# Reshaping an antibody against the YoeB toxin

A tyrosine near the N terminus of the putative mRNA interferase YoeB, from Bacteroidota, lies on a short strand beside two helices. Our starting antibody Fv surrounds it, running its heavy-chain CDR-H3 along the strand and resting CDR-H2 against the helices, while the light chain meets the N terminus and a nearby loop.

The target: MDIIYYDEALADIEFWKKSGNKTIQKKIQQLIIAILKDPYEGIGKPEPLKHDLSSLWSRRINREHRIIYQILNDALHIHSLRGHYK

The starting antibody: VH: QVQLLESGGKLVKPGGSLRLSCAASGFTSDYGADIWIRQAPGKGLEWISYIPNPADVTIYADSLMGRFTISRDNAKNSLYLQMNSLRTEDTAVYYCARGDGRYGGGVVVPGYAEHWGQGTLVTVSS VL: DIVMTQSPLSLPVTPGEPASISCRSSQSVQRSNGTNNLEWYLQKPGQSPQLLIYLASNRYSGVPDRFSGSGSGTDFTLKISRVEAEDAGVYYCMQTFQFPSTFGGGTKVEIK

Modelled complex:
Amino acid sequence: MDIIYYDEALADIEFWKKSGNKTIQKKIQQLIIAILKDPYEGIGKPEPLKHDLSSLWSRRINREHRIIYQILNDALHIHSLRGHYK
Amino acid sequence: QVQLLESGGKLVKPGGSLRLSCAASGFTSDYGADIWIRQAPGKGLEWISYIPNPADVTIYADSLMGRFTISRDNAKNSLYLQMNSLRTEDTAVYYCARGDGRYGGGVVVPGYAEHWGQGTLVTVSS
Amino acid sequence: DIVMTQSPLSLPVTPGEPASISCRSSQSVQRSNGTNNLEWYLQKPGQSPQLLIYLASNRYSGVPDRFSGSGSGTDFTLKISRVEAEDAGVYYCMQTFQFPSTFGGGTKVEIK
Repeated sequence: MDIIYYDEALADIEFWKKSGNKTIQKKIQQLIIAILKDPYEGIGKPEPLKHDLSSLWSRRINREHRIIYQILNDALHIHSLRGHYK
Repeated sequence: QVQLLESGGKLVKPGGSLRLSCAASGFTSDYGADIWIRQAPGKGLEWISYIPNPADVTIYADSLMGRFTISRDNAKNSLYLQMNSLRTEDTAVYYCARGDGRYGGGVVVPGYAEHWGQGTLVTVSS
Repeated sequence: DIVMTQSPLSLPVTPGEPASISCRSSQSVQRSNGTNNLEWYLQKPGQSPQLLIYLASNRYSGVPDRFSGSGSGTDFTLKISRVEAEDAGVYYCMQTFQFPSTFGGGTKVEIK
């Protein structure tokens, strides 16, 4: 499975590296591994985000932050790794 | 020119540990995937592990049973493979390899290996 | 894991003649957009492997045009239109559709 990091996700990864928050960095790693095994079930309370044409999904990093992702063309697209979905 | 150079292969006894290093230079992009691949003498290629950059996600072949750990030191442009509880069947030439990321509204991290090191021989024998 | 099966295991070829190598996967390696996550590598005697073909049919930079890849889904073929002495070695297919990535067992091309 290919992995695509969108520009926002790249910026969020750099933010977490600079923050030194190893707990969040490890959680992100665990979530991505879990998504690669099963995109729709597992840790982090996976939830679809939109009821329209979008196939975006969310998993919880912690109370404040989510990973926003999508399986498109049998590839993992990572949209963002910081903040809440609105 | 992208160059990858493995080092650290030597003779070790069963149950021992060994750390392999891969020095990297000449990359045109910080994003990509680093891969370890091994080849037992007279045998085919076996994919061992994968670490995409920018994320610190490590993926291993199931046959390793948690005995190997891949890591990366970006400051030194180096990739490492820590091998523990070595067995005779781990005897192989170990290659490090890399696939460069493709930019286009983000980064596509490839699964395939574009650049290969020369390999380093690990022999596990009593 | 996706099992990759190559045939033949050994392929003696006279220089100037064509060669054809088959790779089959235990399940489809084709994405829903039609892309096939399959690569071909050549390992010449005493050398590291080198990439020949990526995503089933794309020649990597510097690979001669006598090499071509084709196929989709579970059946793939590497063709060499006119074999040269420097083409001797072991050819491997690899799927990158799902983790763990897996190689075929190899096809040894020998120059007669």

Every structure and every change in binding here is a computer prediction, not a measurement. Each round is compared with the parent, the best design up to that point. Numbering runs sequentially along each chain, and antibody residues are introduced as heavy-chain or light-chain; the residues they touch belong to the target.

1. Does heavy-chain p.Tyr31Gly/p.Gly105Ser compromise binding? Tyr31, in CDR-H1, rests on target Leu10, and Gly105, in CDR-H3, grazes Tyr6 and Asp7. Yes, predicted binding suffers badly, and the parent stays. No reliable pose emerges. Losing the ring or stiffening a glycine turn could be responsible, but the swaps can't be separated.

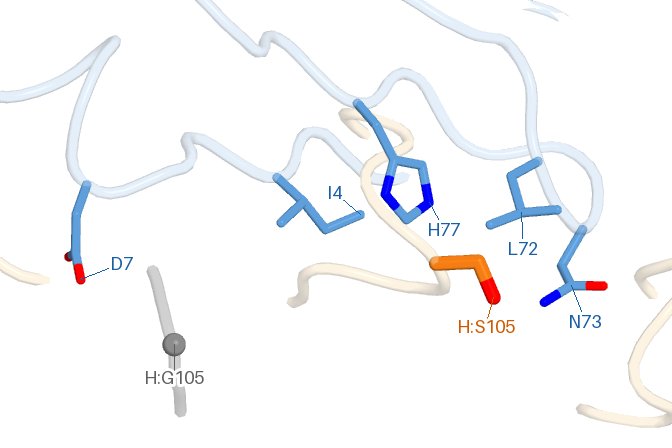
Heavy-chain p.Gly105Ser laid onto the parent's pose near Ile4, Asp7 and Asn73, with the old side chain gray, the new one orange and target residues blue. Only one of the repeated predictions is pictured each time, with dashes for its possible hydrogen bonds; the text follows the consensus of the predictions, so the two can differ.

2. Is heavy-chain p.Val109Phe an improvement? Val109 pairs its backbone with target Ile3 and leans on Tyr5. No, it is a large predicted regression. The complex has no dependable pose, perhaps because a ring is too bulky where the two backbones must meet.

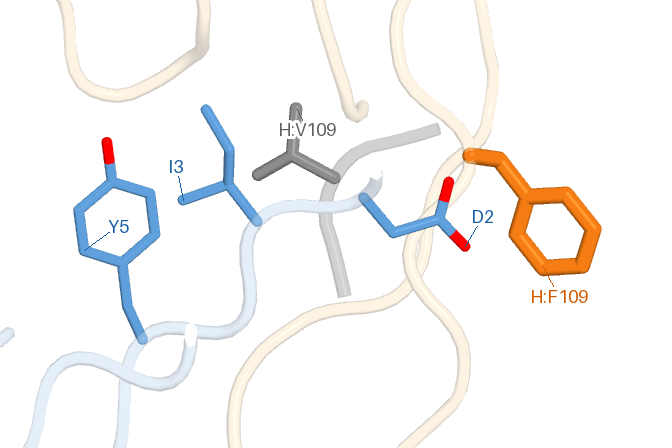
Heavy-chain p.Val109Phe laid onto the parent's pose beside Asp2, Ile3 and Tyr5.

3. Tighter or looser after heavy-chain p.Gly111Pro? This CDR-H3 glycine makes no lasting contact with the target. Far looser, by prediction, with no trustworthy pose. Contacts don't explain it, though proline may forbid a backbone shape the loop needs.

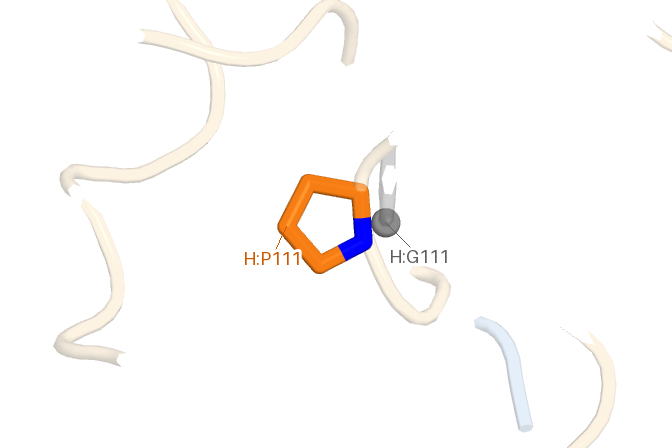
Heavy-chain p.Gly111Pro laid onto the parent's pose, with no target residue near enough to draw.

4. Does heavy-chain p.Val108Ile with light-chain p.Ser32Tyr harm binding? Val108 touches target Ile4, while Ser32, in CDR-L1, makes a backbone hydrogen bond to Asp74. Yes, the predicted harm is severe. The placement becomes uncertain; both swaps add bulk, and either could crowd the interface.

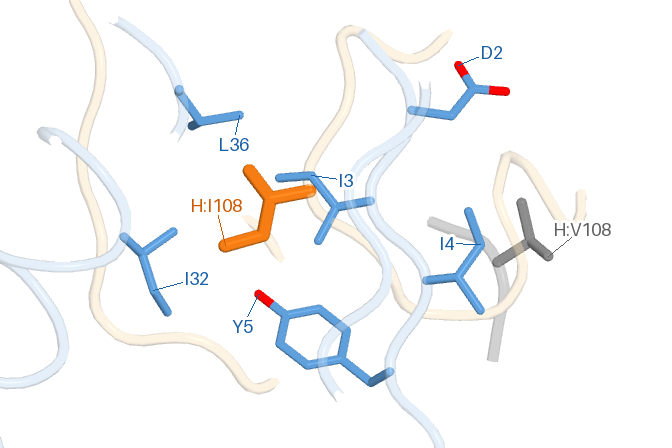
Heavy-chain p.Val108Ile laid onto the parent's pose near Asp2, Ile3, Ile4 and Tyr5.

5. Does heavy-chain p.Pro52Met/p.Ala55Asn/p.Gly106Ala with light-chain p.Arg31Thr improve matters? In CDR-H2, Pro52 skims target Tyr5 and Ala55 sits against it. Gly106 brushes Tyr5 through Asp7, and Arg31 forms a salt bridge with Asp2 while touching Asn73 and Asp74. Yes, predicted binding improves, and this becomes the parent. Met52 covers Ile3 and Tyr5, Ala106 meets Tyr6, and Thr31 touches only Asp74. Asn55 hydrogen-bonds to Tyr5, packs against it and Ile13, and takes over the backbone bond to Gln29 from heavy-chain Asp56. Fuller packing around Tyr5 plausibly outweighs heavy-chain Pro54 slipping off Leu10 and Ile13, though the four swaps share the credit.

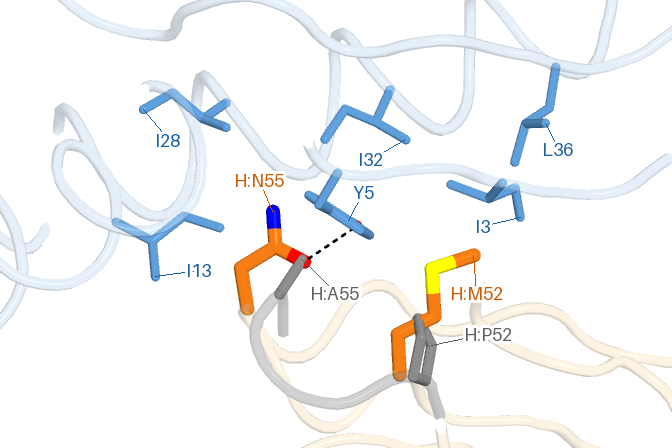
Heavy-chain p.Pro52Met/p.Ala55Asn among Ile3, Tyr5, Ile13 and Ile32.

6. Tighter or looser with light-chain p.Ser32Thr/p.Asn37Lys? Ser32 hydrogen-bonds to target Asn73 and, by a backbone bond, to Asp74; Asn37 has no steady partner in this parent. Tighter in the model, so both swaps carry forward. Thr32 keeps both bonds, and Lys37 forms a salt bridge with Asp2. That charge pairing is the likelier cause, although it isn't tested alone.

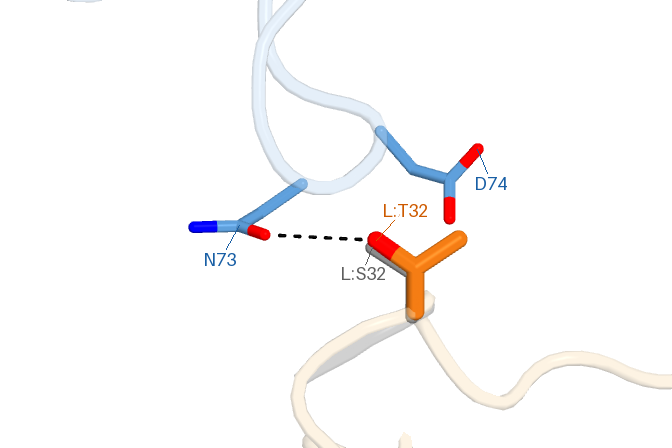
Light-chain p.Ser32Thr beside Asn73 and Asp74.

7. Does light-chain p.Thr31Arg compromise binding? Thr31 lies against target Asp74. Yes, predicted binding weakens. The restored arginine bridges to Asp2, but light-chain Thr96 loses its backbone bond to Met1, and heavy-chain Met52 and Val108 leave Tyr5 and Asp2. With light-chain Lys37 already there, a second positive charge may disturb more than it adds.

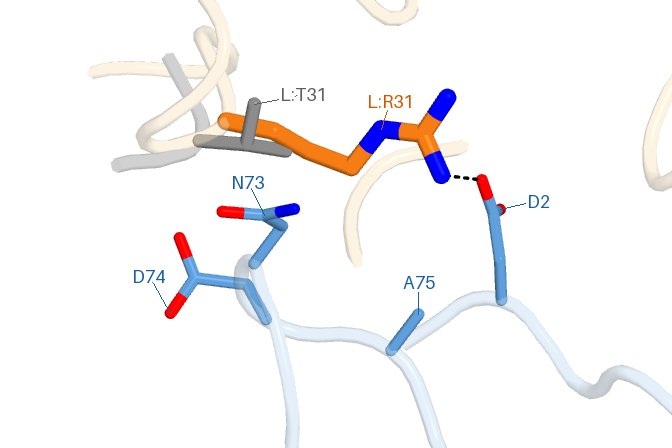
Light-chain p.Thr31Arg near Asp2, Asn73 and Asp74.

8. Is heavy-chain p.Asn55Ser with light-chain p.Phe99Tyr a step forward? Asn55 engages target Tyr5, Ile13 and Gln29, and Phe99, in CDR-L3, lies against Ile3 and Leu36. No, the prediction is a step back. Ser55 holds Tyr5 but loses the other two, while Tyr99 gains a hydrogen bond to the Met1 backbone and gives up Ile3. Thinner packing at either site could explain it.

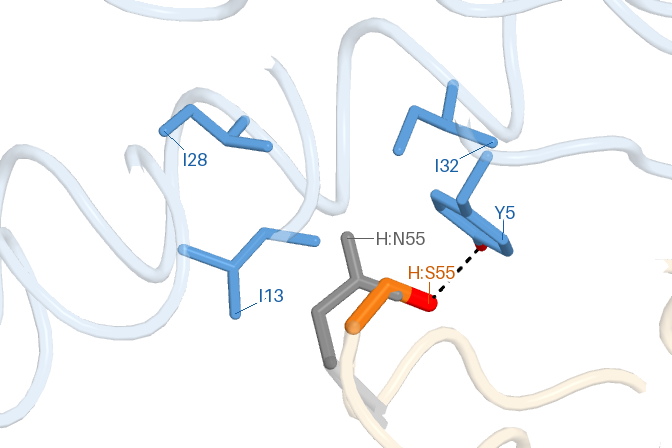
Heavy-chain p.Asn55Ser among Tyr5, Ile13, Ile28 and Ile32.

9. Tighter or looser after heavy-chain p.Val107Met? Val107 pairs its backbone with target Tyr5 and touches Leu10. Neither, really, as modelled, so valine stays. Met107 keeps the backbone bond but loses Leu10, while heavy-chain Tyr103 settles against Asp7. The backbone pairing seems to matter more than this side chain's packing.

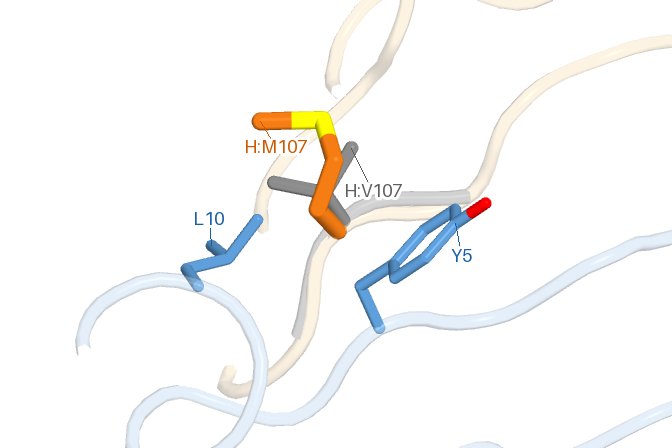
Heavy-chain p.Val107Met beside Tyr5 and Leu10.

10. Does light-chain p.Gln30Met cost anything? Gln30 only grazes target Asp74. No, predicted binding is intact, and the parent is kept. Methionine is just as distant, so this rim position probably contributes little.

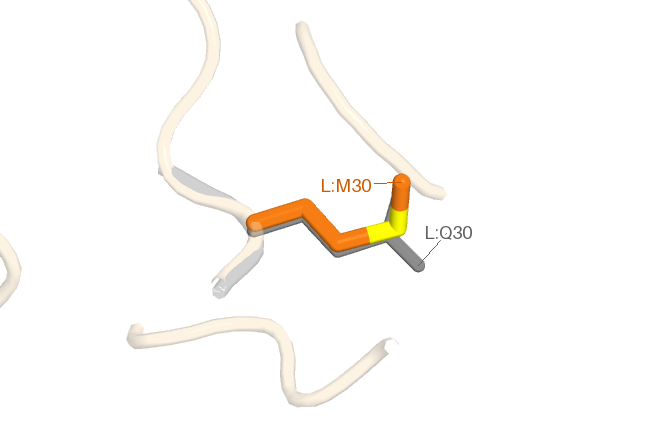
Light-chain p.Gln30Met, with no target residue close enough to draw.

11. Does heavy-chain p.Asn55Tyr/p.Thr58Arg improve binding? Asn55 hydrogen-bonds to target Tyr5 and Gln29 and touches Ile13, whereas Thr58 skims Ile33. No, predicted binding falls steeply. Tyr55 reaches Ile13, Gln25, Ile28, Gln29 and Leu81 but abandons Tyr5, and Arg58 stays peripheral. Heavy-chain Met52, Pro54 and Val57 lose contacts with Tyr5, Lys17 and Gln29, respectively. The ring may displace CDR-H2, though arginine's part is unknown.

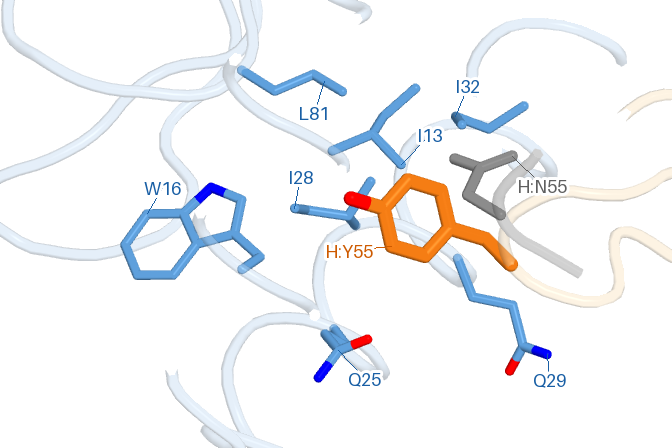
Heavy-chain p.Asn55Tyr among Ile13, Gln25, Ile28, Gln29 and Leu81.

12. Tighter or looser with heavy-chain p.Asn55Gln? The parent's asparagine links target Tyr5, Ile13 and Gln29. Much looser, the model says. Gln55 touches Ile13 and Ile28 but makes neither hydrogen bond, and heavy-chain Pro54 and Val57 again lose Lys17 and Gln29. One extra methylene apparently carries the amide past its partner, suggesting that length is critical here.

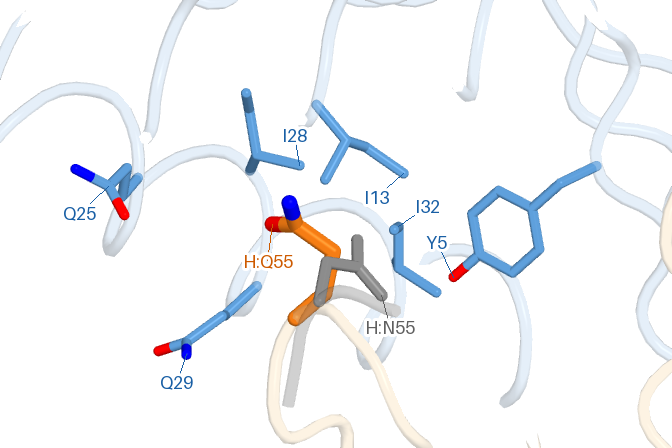
Heavy-chain p.Asn55Gln near Tyr5, Ile13, Ile28 and Gln29.

13. Does heavy-chain p.Tyr31Ser/p.Asp56Asn/p.Ile59Val/p.Gly105Ser compromise binding? Tyr31 rests on target Leu10, and the other three brush Gln29, Leu36 and Asp7, respectively. Yes, the predicted loss is large. Ser31 has no steady contact, the others remain marginal, and heavy-chain Val57 comes off Ile33. As in round 1, Tyr31 and Gly105 change together, so both are suspects and neither is singled out.

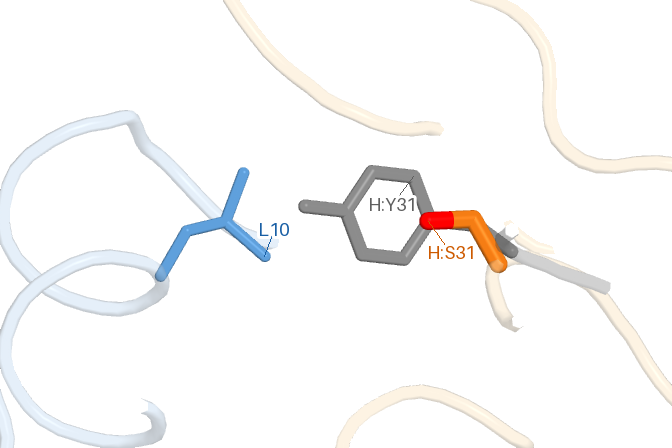
Heavy-chain p.Tyr31Ser beside Leu10.

14. Is heavy-chain p.Val109Ile an improvement? Val109 bonds to the backbone of target Ile3 and packs against Tyr5. No, predicted binding is neither better nor worse, and valine stays. Isoleucine keeps both contacts, probably because it shares valine's strand-friendly branching without phenylalanine's bulk.

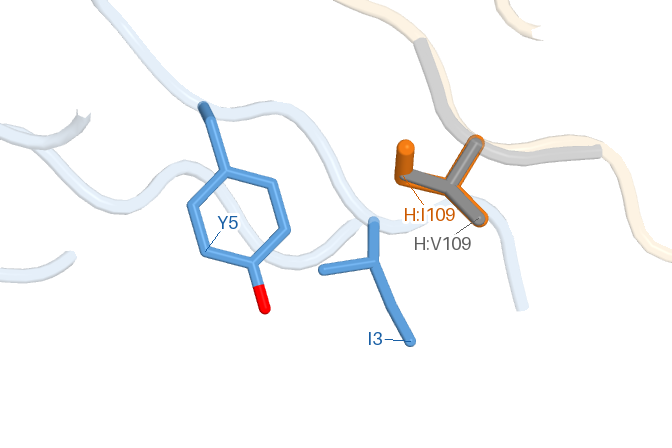
Heavy-chain p.Val109Ile beside Ile3 and Tyr5.

15. Tighter or looser after heavy-chain p.Val107Ile/p.Val109Asn with light-chain p.Thr32Tyr/p.Asn33His? The valines pair with the backbones of target Tyr5 and Ile3, Thr32 bonds to Asn73 and Asp74, and Asn33 touches Asn73. Far looser, as computed. Both strand-pairing bonds vanish, and heavy-chain Ala106 leaves Tyr6. Tyr32 keeps only Asp74, while His33 adds a hydrogen bond to Asn73. Asparagine, a poor strand former, may unzip the pairing, but four swaps blur the blame.

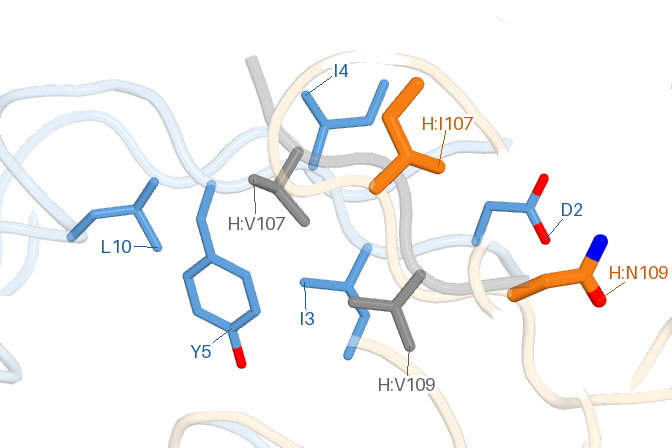
Heavy-chain p.Val107Ile/p.Val109Asn along Asp2 through Tyr5, with Leu10 nearby.

16. Does heavy-chain p.Pro54Ile hurt binding? Pro54 touches target Tyr5 and makes a backbone hydrogen bond to Lys17. It doesn't; it strengthens predicted binding and gives us a new parent. Ile54 keeps both contacts and adds Leu10 and Ile13, although heavy-chain Tyr31 leaves Leu10. The larger nonpolar side chain appears to fill the patch between strand and helix better.

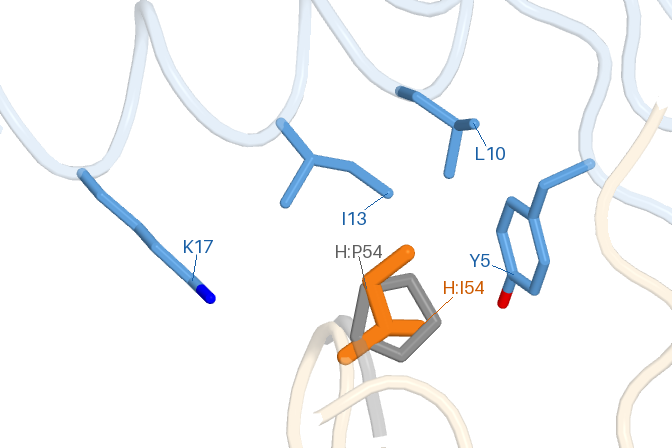
Heavy-chain p.Pro54Ile among Tyr5, Leu10, Ile13 and Lys17.

17. Does heavy-chain p.Val108Thr represent a gain? Val108 now lies against target Asp2. No, predicted binding is about level, so the parent stands. Thr108 touches Asp2 and Ile4, and its valine-like shape probably makes it an even trade.

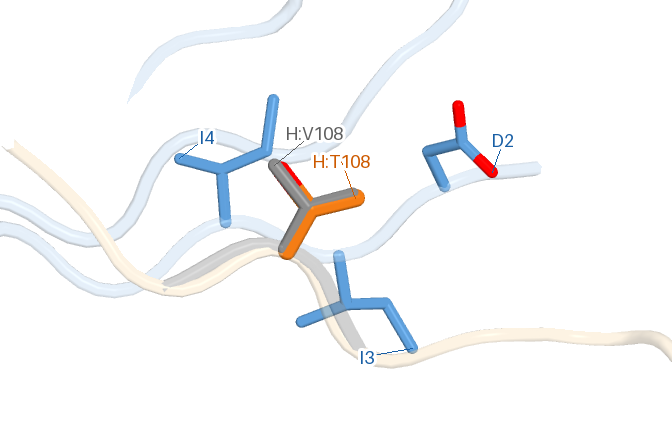
Heavy-chain p.Val108Thr beside Asp2, Ile3 and Ile4.

18. Tighter or looser with heavy-chain p.Ile54Leu/p.Ala106Thr/p.Val108Leu and light-chain p.Phe97Asp? Ile54 engages target Tyr5, Leu10, Ile13 and Lys17, Ala106 touches Tyr6, and Val108 touches Asp2. Phe97, in CDR-L3, pairs its backbone with Met1 and rests on Asp74. Looser, by prediction, so nothing carries forward. Leu54 preserves its contacts, and Thr106 and Leu108 both add Ile4. Asp97 keeps the Met1 bond but puts a negative charge beside Asp74. Repulsion is a plausible cause, though not isolated: heavy-chain Asn55 also stops packing on Tyr5, and light-chain Thr32 loses Asn73.

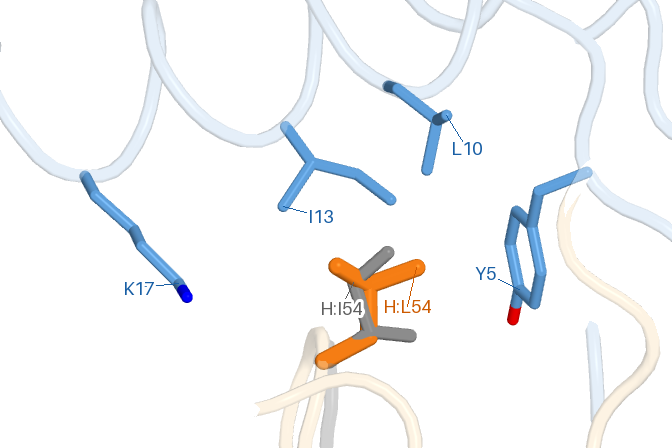
Heavy-chain p.Ile54Leu among Tyr5, Leu10, Ile13 and Lys17.

The best design overall comes from round 16, with a confidently modelled interface and far better predicted binding than the start. It carries heavy-chain p.Pro52Met/p.Pro54Ile/p.Ala55Asn/p.Gly106Ala and light-chain p.Arg31Thr/p.Ser32Thr/p.Asn37Lys.

Its sequence: VH: QVQLLESGGKLVKPGGSLRLSCAASGFTSDYGADIWIRQAPGKGLEWISYIMNINDVTIYADSLMGRFTISRDNAKNSLYLQMNSLRTEDTAVYYCARGDGRYGGAVVVPGYAEHWGQGTLVTVSS VL: DIVMTQSPLSLPVTPGEPASISCRSSQSVQTTNGTNKLEWYLQKPGQSPQLLIYLASNRYSGVPDRFSGSGSGTDFTLKISRVEAEDAGVYYCMQTFQFPSTFGGGTKVEIK

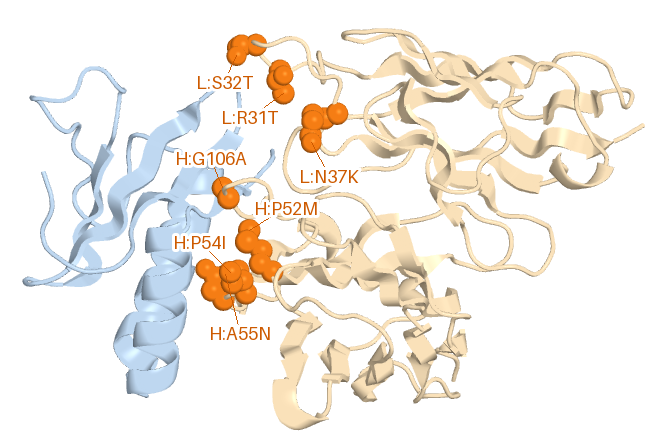
The whole final complex, with the target pale blue, the antibody pale orange and side chains that differ from the start as orange spheres.

So what does this target want? The predictions favor a binder that pairs with its N-terminal strand and encloses Tyr5. Heavy-chain positions 107 and 109 supply the backbone bonds, with valine or methionine tolerated at 107 and valine or isoleucine at 109. In CDR-H2, the favored arrangement is nonpolar Met52, Ile54 and Val57 covering the strand and helices, with a short amide, Asn55, hydrogen-bonded to Tyr5.

On the light chain, the predictions favor one positive charge for target Asp2, from Lys37, and small polar residues at 31 through 33 against Asn73 and Asp74. Thr96 and Phe97 hold Met1 through their backbones, and Phe99 covers Ile3 and Leu36.

They disfavor a ring at heavy-chain 109, a longer side chain at 55, proline at 111, and arginine at light-chain 31 alongside Lys37. With less certainty, since these come only in combinations, they also warn against tyrosine at light-chain 32, an acid at light-chain 97, and replacing heavy-chain Tyr31 and Gly105 together.